# Designing a minibinder against a bacterial DUF5678 protein

The target is a bacterial DUF5678 domain-containing protein, possibly just one domain of it: MAQQHQIPPVIMEEMTDPEELAKAQIQDARFDRNWTWFKTHSAEVYAHRGKCICVAGEELFVADTPEEVVALSEAAHPEDDGRLVQYIPKEKAVRIYANFR

The starting binder is an 86-residue miniprotein: GYFRIRIESEDDDEIEQAIDALIEAFKKLIKSVKNEDDRKFVVALLQALEDIRSNHSSDVKISSVTLTLRNELDAEKLKEIIKELQ

Here is the predicted structure of the unmutated complex.
């Protein structure tokens, strides 16, 4: 079939339903708390080079894969729909961009 | 304000291609983002898109991504990125 559209339209819509907005705001607040934890505990986080981490319920989980770390965090914090998942690189990258003005 | 991204196609490959294109665009953007709030926004967006990508197993249907915006400037940045992909 040679008529396939390569990329379909991506449409952005403002969310207006009050119930959906309330859920989004709660999720956003949970993510913000986990993000803040992540940023204020960087020494602990970056001790896990080469691993996947997840912050959920302001608690750190560590595993070899994203699927595994999500499973750990969901078992401990099933109500936290604002988890943060990150891969921690094995080596700290030294980038020429470090001297950006 | 909160926004939803909608992608419609009867072809799963087209939906996956659109999601992959968005992920790639935001991975490139995050390399140049210096504002902490903007970086948090892009990280949250990337994580939401990757979650959708890994869980996409249904037939063609509307895909939605819930995005959190700090102000109207973030909404305009996101609209610009999406427009460039079109």
């Amino acid at each position: 079939m040679a008529q396939q559209h390569q990329i379909p339209p991506v449409i952005m819509e403002e969310m207006t339903d009050p119930e959906e907005l309330a859920k989004a705001q709660i999720q956003d607040a949970r993510f913000d708390r986990n993000w803040t934890w992540f940023k204020t505990h960087s020494a602990e986080v970056y001790a896990h080079r080469g691993k996947c981490i997840c912050v959920a319920g302001e608690e750190l989980f560590v595993a070899d894969t994203p699927e595994e770390v999500v499973a750990l965090s969901e078992a401990a914090h099933p109500e936290d729909d604002g988890r943060l998942v990150q891969y921690i690189p094995k080596e700290k990258a030294v980038r020429i961009y470090a001297n950006f003005r | 304000g909160y926004f939803r991204i909608r992608i419609e196609s009867e072809d799963d490959d087209e939906i996956e291609q659109a999601i992959d294109a968005l992920i790639e665009a935001f991975k490139k953007l995050i390399k140049s983002v210096k504002n902490e709030d903007d970086r948090k926004f892009v990280v949250a967006l990337l994580q939401a898109l990757e979650d959708i990508r890994s869980n996409h197993s249904s037939d063609v249907k509307i895909s939605s991504v819930t995005l959190t915006l700090r102000n109207e400037l973030d909404a305009e940045k996101l609209k610009e990125i999406i427009k460039e992909l079109q």

The binder's first strand pairs with the target's strand around Ile11 to Glu13. Its second helix lies against the target's Phe31 and Trp35 and reaches toward Arg83, Leu84 and Val85.

All structures and binding effects here come from computation, not measurement. Each round makes one swap in the binder and compares the variant with the current lead, which begins as the starting design.

Round 1. Isoleucine 7 to lysine. Ile7, in the binder's first strand, rests against the target's Pro8 and Val10. What happens to predicted binding? Result: it probably deteriorates sharply, and the swap is dropped. No reliable bound structure emerges. A charged side chain is likely a poor partner for this nonpolar patch.

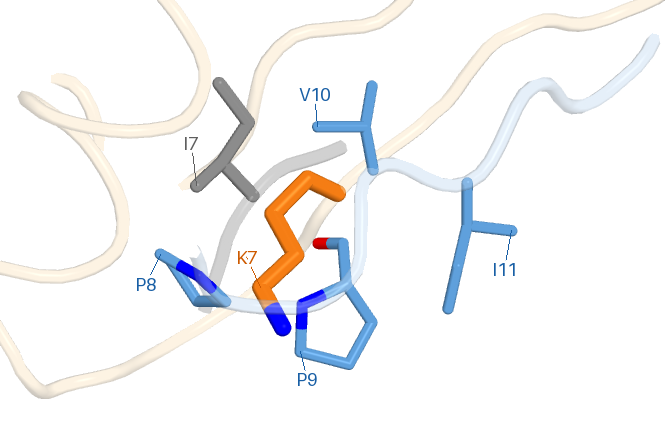
Isoleucine 7 to lysine, overlaid on the earlier pose near target Pro8 to Ile11, with the old side chain gray, the new one orange and target residues blue. Dashes in these pictures mark polar contacts in a single prediction; some don't hold up in repeat predictions, and the text doesn't count them.

Round 2. Tyrosine 2 to phenylalanine. Tyr2, just before the first strand, nestles among the target's Met15, Leu21, Ala24, Gln25 and Asp28. Its side chain hydrogen-bonds to Asp28, and its backbone to that of Met15. Which should bind more tightly, variant or current lead? Result: neither; they look equivalent in the prediction, so tyrosine stays. Phe2 loses only the hydrogen bond to Asp28, suggesting that the hydroxyl adds little.

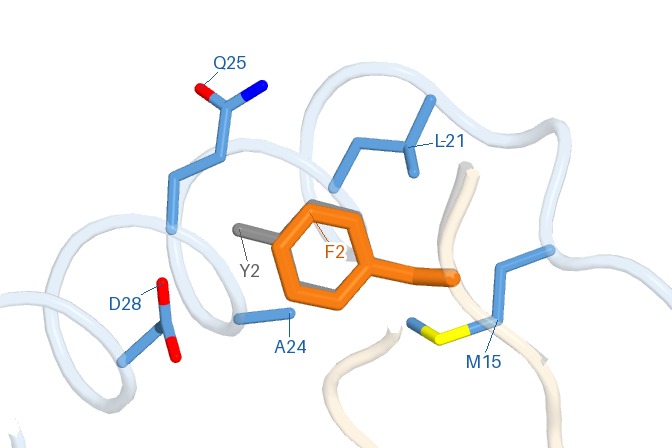
Tyrosine 2 to phenylalanine, with target Met15, Leu21, Ala24, Gln25 and Asp28.

Round 3. Isoleucine 7 to valine. This shortens the side chain that meets the target's Pro8 and Val10. How should the variant rank in predicted binding? Result: below the current lead, which stands. Val7 keeps Pro8 but loses Val10, and the binder's Ile82 loses touch with the target's Met12. Being nonpolar seems insufficient without isoleucine's extra bulk.

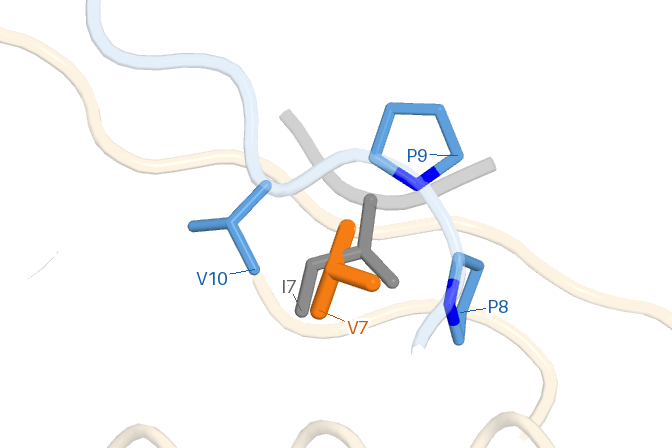
Isoleucine 7 to valine, with target Pro8, Pro9 and Val10.

Round 4. Glutamate 8 to aspartate. The binder's Glu8, in the first strand, only grazes the target's Pro8 and Pro9. Is the swap tolerated without loss of predicted affinity? Result: yes, with affinity about unchanged, and Glu8 stays. Asp8 makes a backbone hydrogen bond with Pro9 and leans on Pro9 and Ile11, while the binder's Ile7 slips off Val10. Gain and loss may cancel.

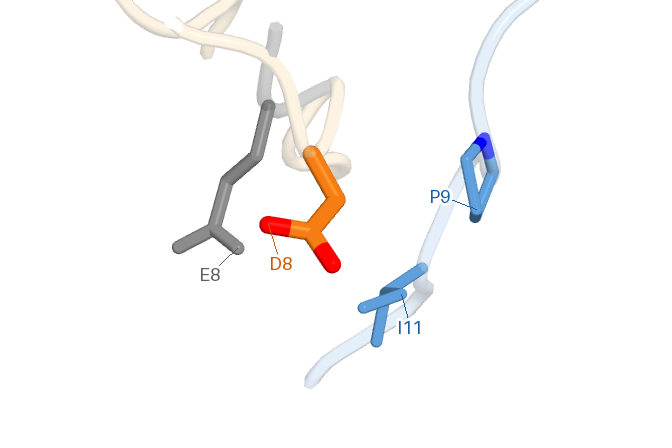
Glutamate 8 to aspartate, with target Pro9 and Ile11.

Round 5. Phenylalanine 3 to tryptophan. Phe3, in the first strand, lies along the target's Met12, Glu13 and Glu14. What does tryptophan do to modelled binding? Result: binding probably becomes much weaker, and the swap is discarded. The complex can no longer be modelled with confidence. The space beside the paired strands may fit phenylalanine too closely to accept another shape.

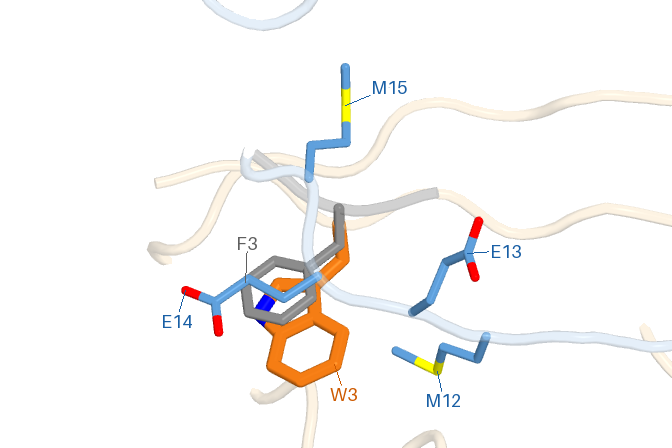
Phenylalanine 3 to tryptophan, with target Met12 to Met15.

Round 6. Aspartate 51 to histidine. Asp51, on the second helix, just brushes the target's Arg83. Which is expected to bind more tightly, variant or current lead? Result: the lead, by a wide predicted margin, so Asp51 stays. The variant has no dependable docked position. Losing a negative charge near arginine could hurt, but so faint a contact hardly explains so large a drop.

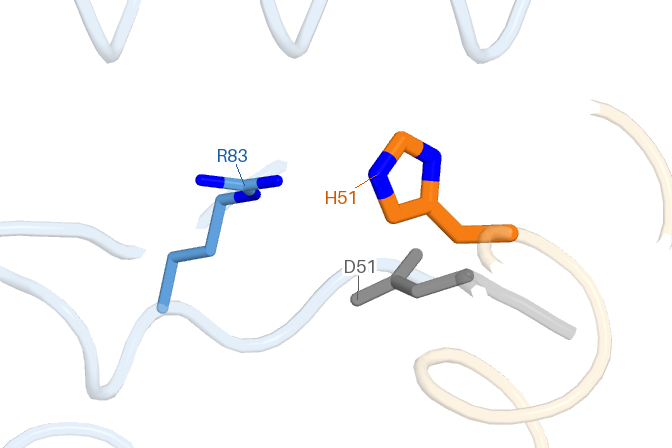
Aspartate 51 to histidine, overlaid on the earlier pose beside target Arg83.

Round 7. Leucine 69 to isoleucine. Leu69, in the second strand, has only glancing contact with the target's Met12. Where does the variant rank in computed binding? Result: level with the current lead, which is retained. Ile69 makes no lasting contact with the target. Exchanging similar nonpolar side chains at the fringe of the interface probably changes little.

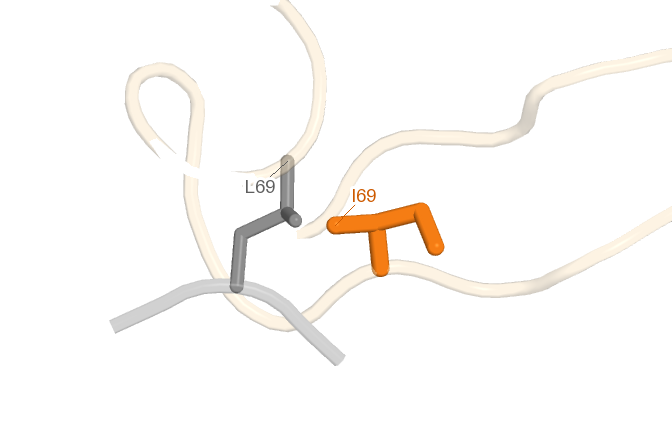
Leucine 69 to isoleucine, with the old binder overlaid on the new pose and no target residue near enough to draw.

Round 8. Tyrosine 2 to isoleucine. This replaces the ring that sits among the target's Met15, Leu21, Ala24, Gln25 and Asp28. Does predicted affinity survive the swap? Result: no, it falls steeply, and Tyr2 stays. Ile2 keeps the backbone bond and most of the packing but no longer reaches Asp28, and the binder's Gln47 stops packing against the target's Val85. Since phenylalanine was tolerated, the aromatic ring's shape and reach seem to be what count.

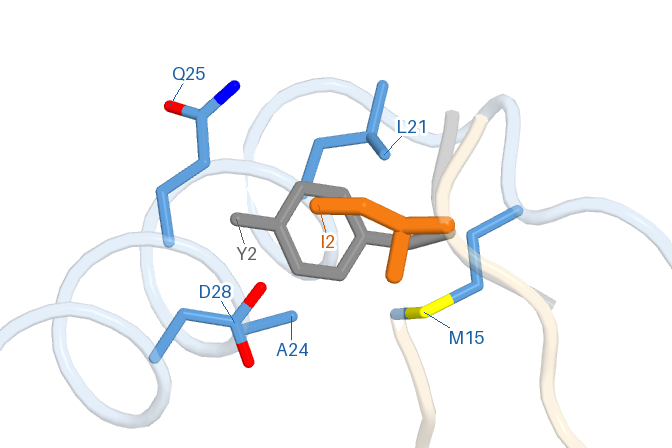
Tyrosine 2 to isoleucine, with target Met15, Leu21, Ala24, Gln25 and Asp28.

Round 9. Isoleucine 7 to glutamate. Here an acid takes the place of the side chain touching the target's Pro8 and Val10. What happens to predicted binding? Result: it probably deteriorates severely, and Ile7 stays. As with lysine, no trustworthy complex emerges. Either charge fares worse than valine, suggesting that this spot needs nonpolar character first and enough size second.

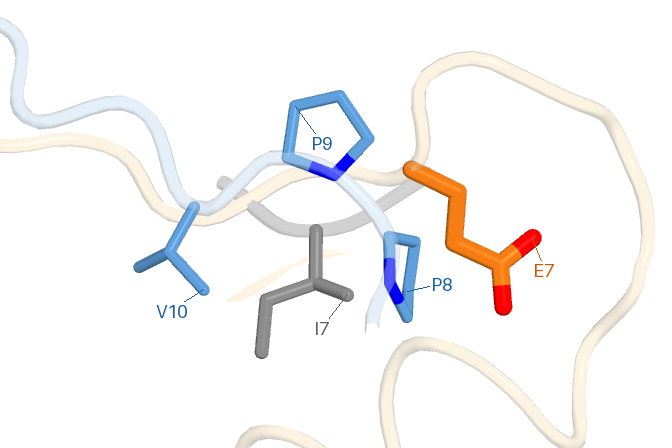
Isoleucine 7 to glutamate, overlaid on the earlier pose near target Pro8, Pro9 and Val10.

Round 10. Phenylalanine 3 to tyrosine. This adds a hydroxyl to the ring lying along the target's Met12, Glu13 and Glu14. Which has the tighter modelled binding, variant or current lead? Result: the lead, by far, so Phe3 stays. The variant's placement on the target is uncertain. A closely fitted ring may leave neither room nor a hydrogen-bonding partner for the hydroxyl.

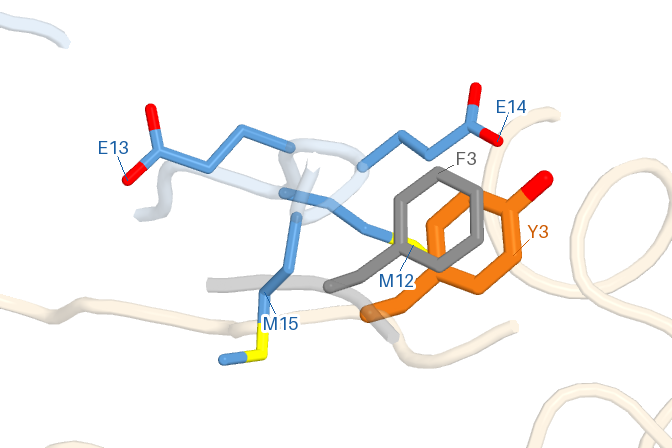
Phenylalanine 3 to tyrosine, with target Met12 to Met15.

Round 11. Alanine 75 to isoleucine. Ala75, on the third helix, scarcely reaches the target's Met12. How should the variant rank in predicted binding? Result: level with the current lead, so the swap is not kept. Ile75 does settle against Met12. The binder's Phe3, Leu78, Lys79 and Ile82 already cover that methionine, so more packing may add little.

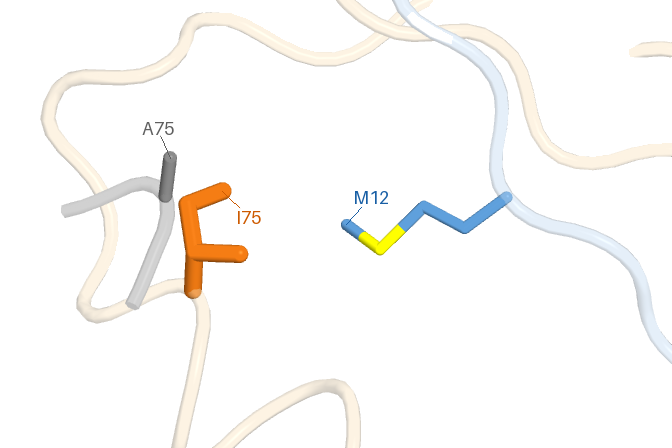
Alanine 75 to isoleucine, with target Met12.

Round 12. Alanine 44 to lysine. Ala44, on the second helix, sits against the target's Phe31. Is the swap tolerated without loss of predicted affinity? Result: yes, and affinity even improves, making this variant the current lead. Lys44 keeps the Phe31 contact and adds a salt bridge to the target's Asp28. Lysine likely suits the spot because its hydrocarbon stem can lie on the ring while its charged tip reaches the acid.

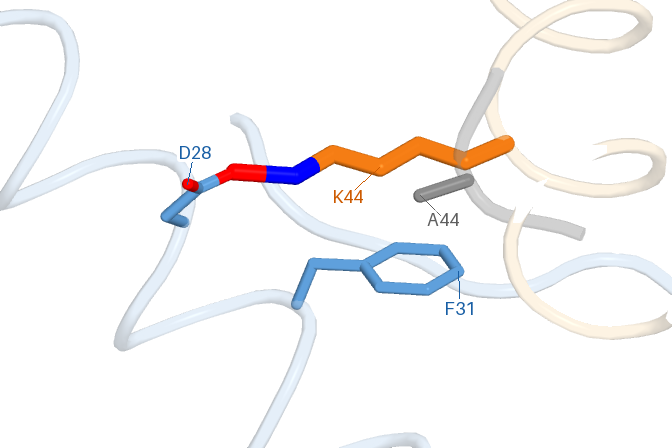
Alanine 44 to lysine, with target Asp28 and Phe31.

Round 13. Glutamate 50 to alanine. Glu50, on the second helix, has no persistent contact with the target. What happens to modelled binding? Result: it probably stays level, and the lead keeps Glu50 along with Lys44. Ala50 makes no stable contact either, so this side chain appears to contribute little.

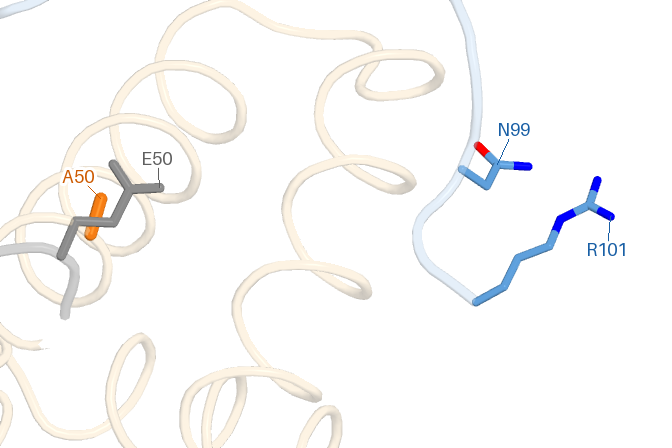
Glutamate 50 to alanine, with target Asn99 and Arg101.

Round 14. Valine 43 to threonine. Val43, on the second helix, touches the target's Trp35. Which is expected to bind more tightly, variant or current lead? Result: the variant is predicted to, and it takes the lead, carrying both Thr43 and Lys44. Similar in shape to valine, Thr43 still touches Trp35, while Lys44 gains a hydrogen bond to the target's Gln27. The benefit may come from a small repositioning, since no new bond from threonine itself explains it.

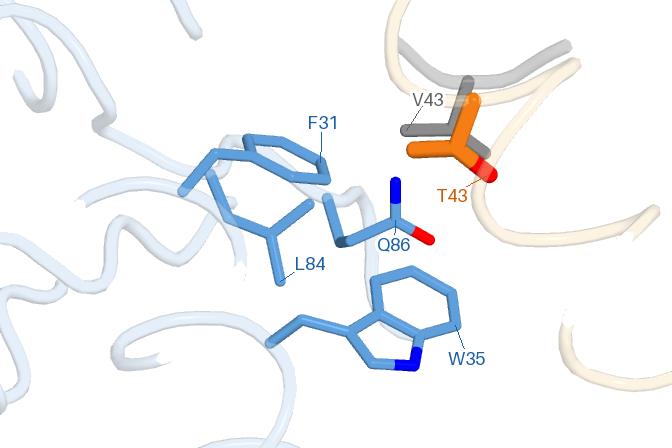
Valine 43 to threonine, with target Phe31, Trp35, Leu84 and Gln86.

Round 15. Isoleucine 5 to tyrosine. Ile5, in the first strand, contacts the target's Val10 and Met12. Where does the variant rank in computed binding? Result: far below the current lead, so Ile5 stays. Tyr5 keeps both contacts, but elsewhere the binder's Phe3 loses Glu13, Ala75 loses Met12, and Gln86 loses its hydrogen bond to the backbone of the target's Ile7. The bulky ring may wedge the surrounding surfaces apart.

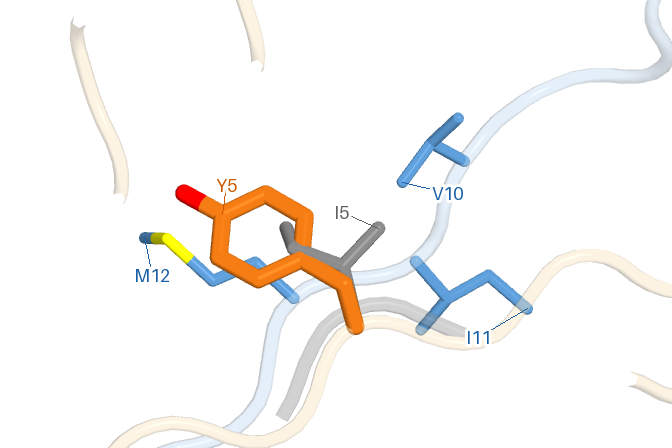
Isoleucine 5 to tyrosine, with target Val10, Ile11 and Met12.

Round 16. Phenylalanine 3 to leucine. This puts a smaller, branched side chain where the ring meets the target's Met12, Glu13 and Glu14. Does predicted affinity hold up? Result: no, much of it is lost, and Phe3 stays. Leu3 touches only Glu14, and the binder's Ile82 and Gln86 come away from the target's Ile7. A potentially repulsive approach between binder Arg39 and target Arg95 also disappears, but evidently does not compensate. With larger, more polar and smaller replacements all faring badly, phenylalanine's exact fit seems important.

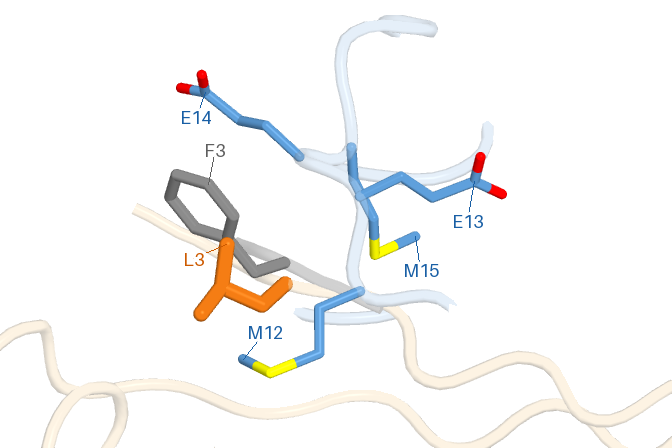
Phenylalanine 3 to leucine, with target Met12 to Met15.

The best design overall carries alanine 44 to lysine and valine 43 to threonine. It is predicted to bind far better than the starting design, with a confidently modelled interface.

Its sequence is: GYFRIRIESEDDDEIEQAIDALIEAFKKLIKSVKNEDDRKFVTKLLQALEDIRSNHSSDVKISSVTLTLRNELDAEKLKEIIKELQ

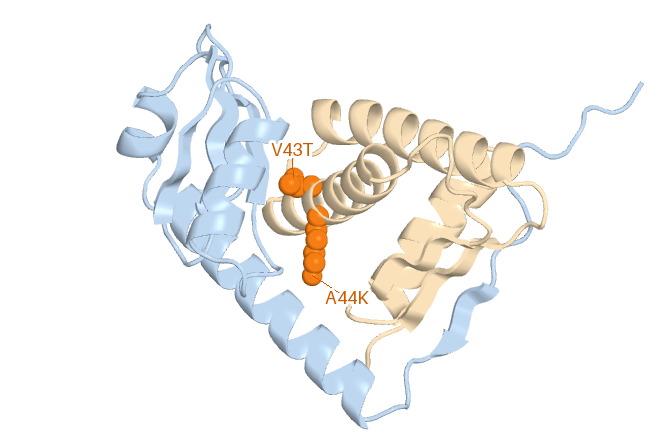
The final complex, with the target pale blue, the binder pale orange and the side chains changed from the start as orange spheres.

So what does this target want? The predictions favor a binder strand paired with the target's, flanked by closely fitted nonpolar side chains. That means an aromatic ring at binder position 2, phenylalanine at 3, and isoleucine at 5 and 7, together covering the target's Pro8, Val10, Met12 and the surface from Met15 to Asp28.

On the second helix, they favor threonine at 43 against the target's Trp35, and lysine at 44 lying on Phe31 and reaching Asp28 and Gln27. They also favor aspartate over histidine at 51, where the final design forms a salt bridge with the target's Arg83.

The changes to avoid, by these predictions, are losing the ring at 2, altering the one at 3, adding a bulky aromatic at 5, and charging or shortening 7. Binder positions 8, 50, 69 and 75 accept the swaps tried with little predicted effect, even where a new contact forms.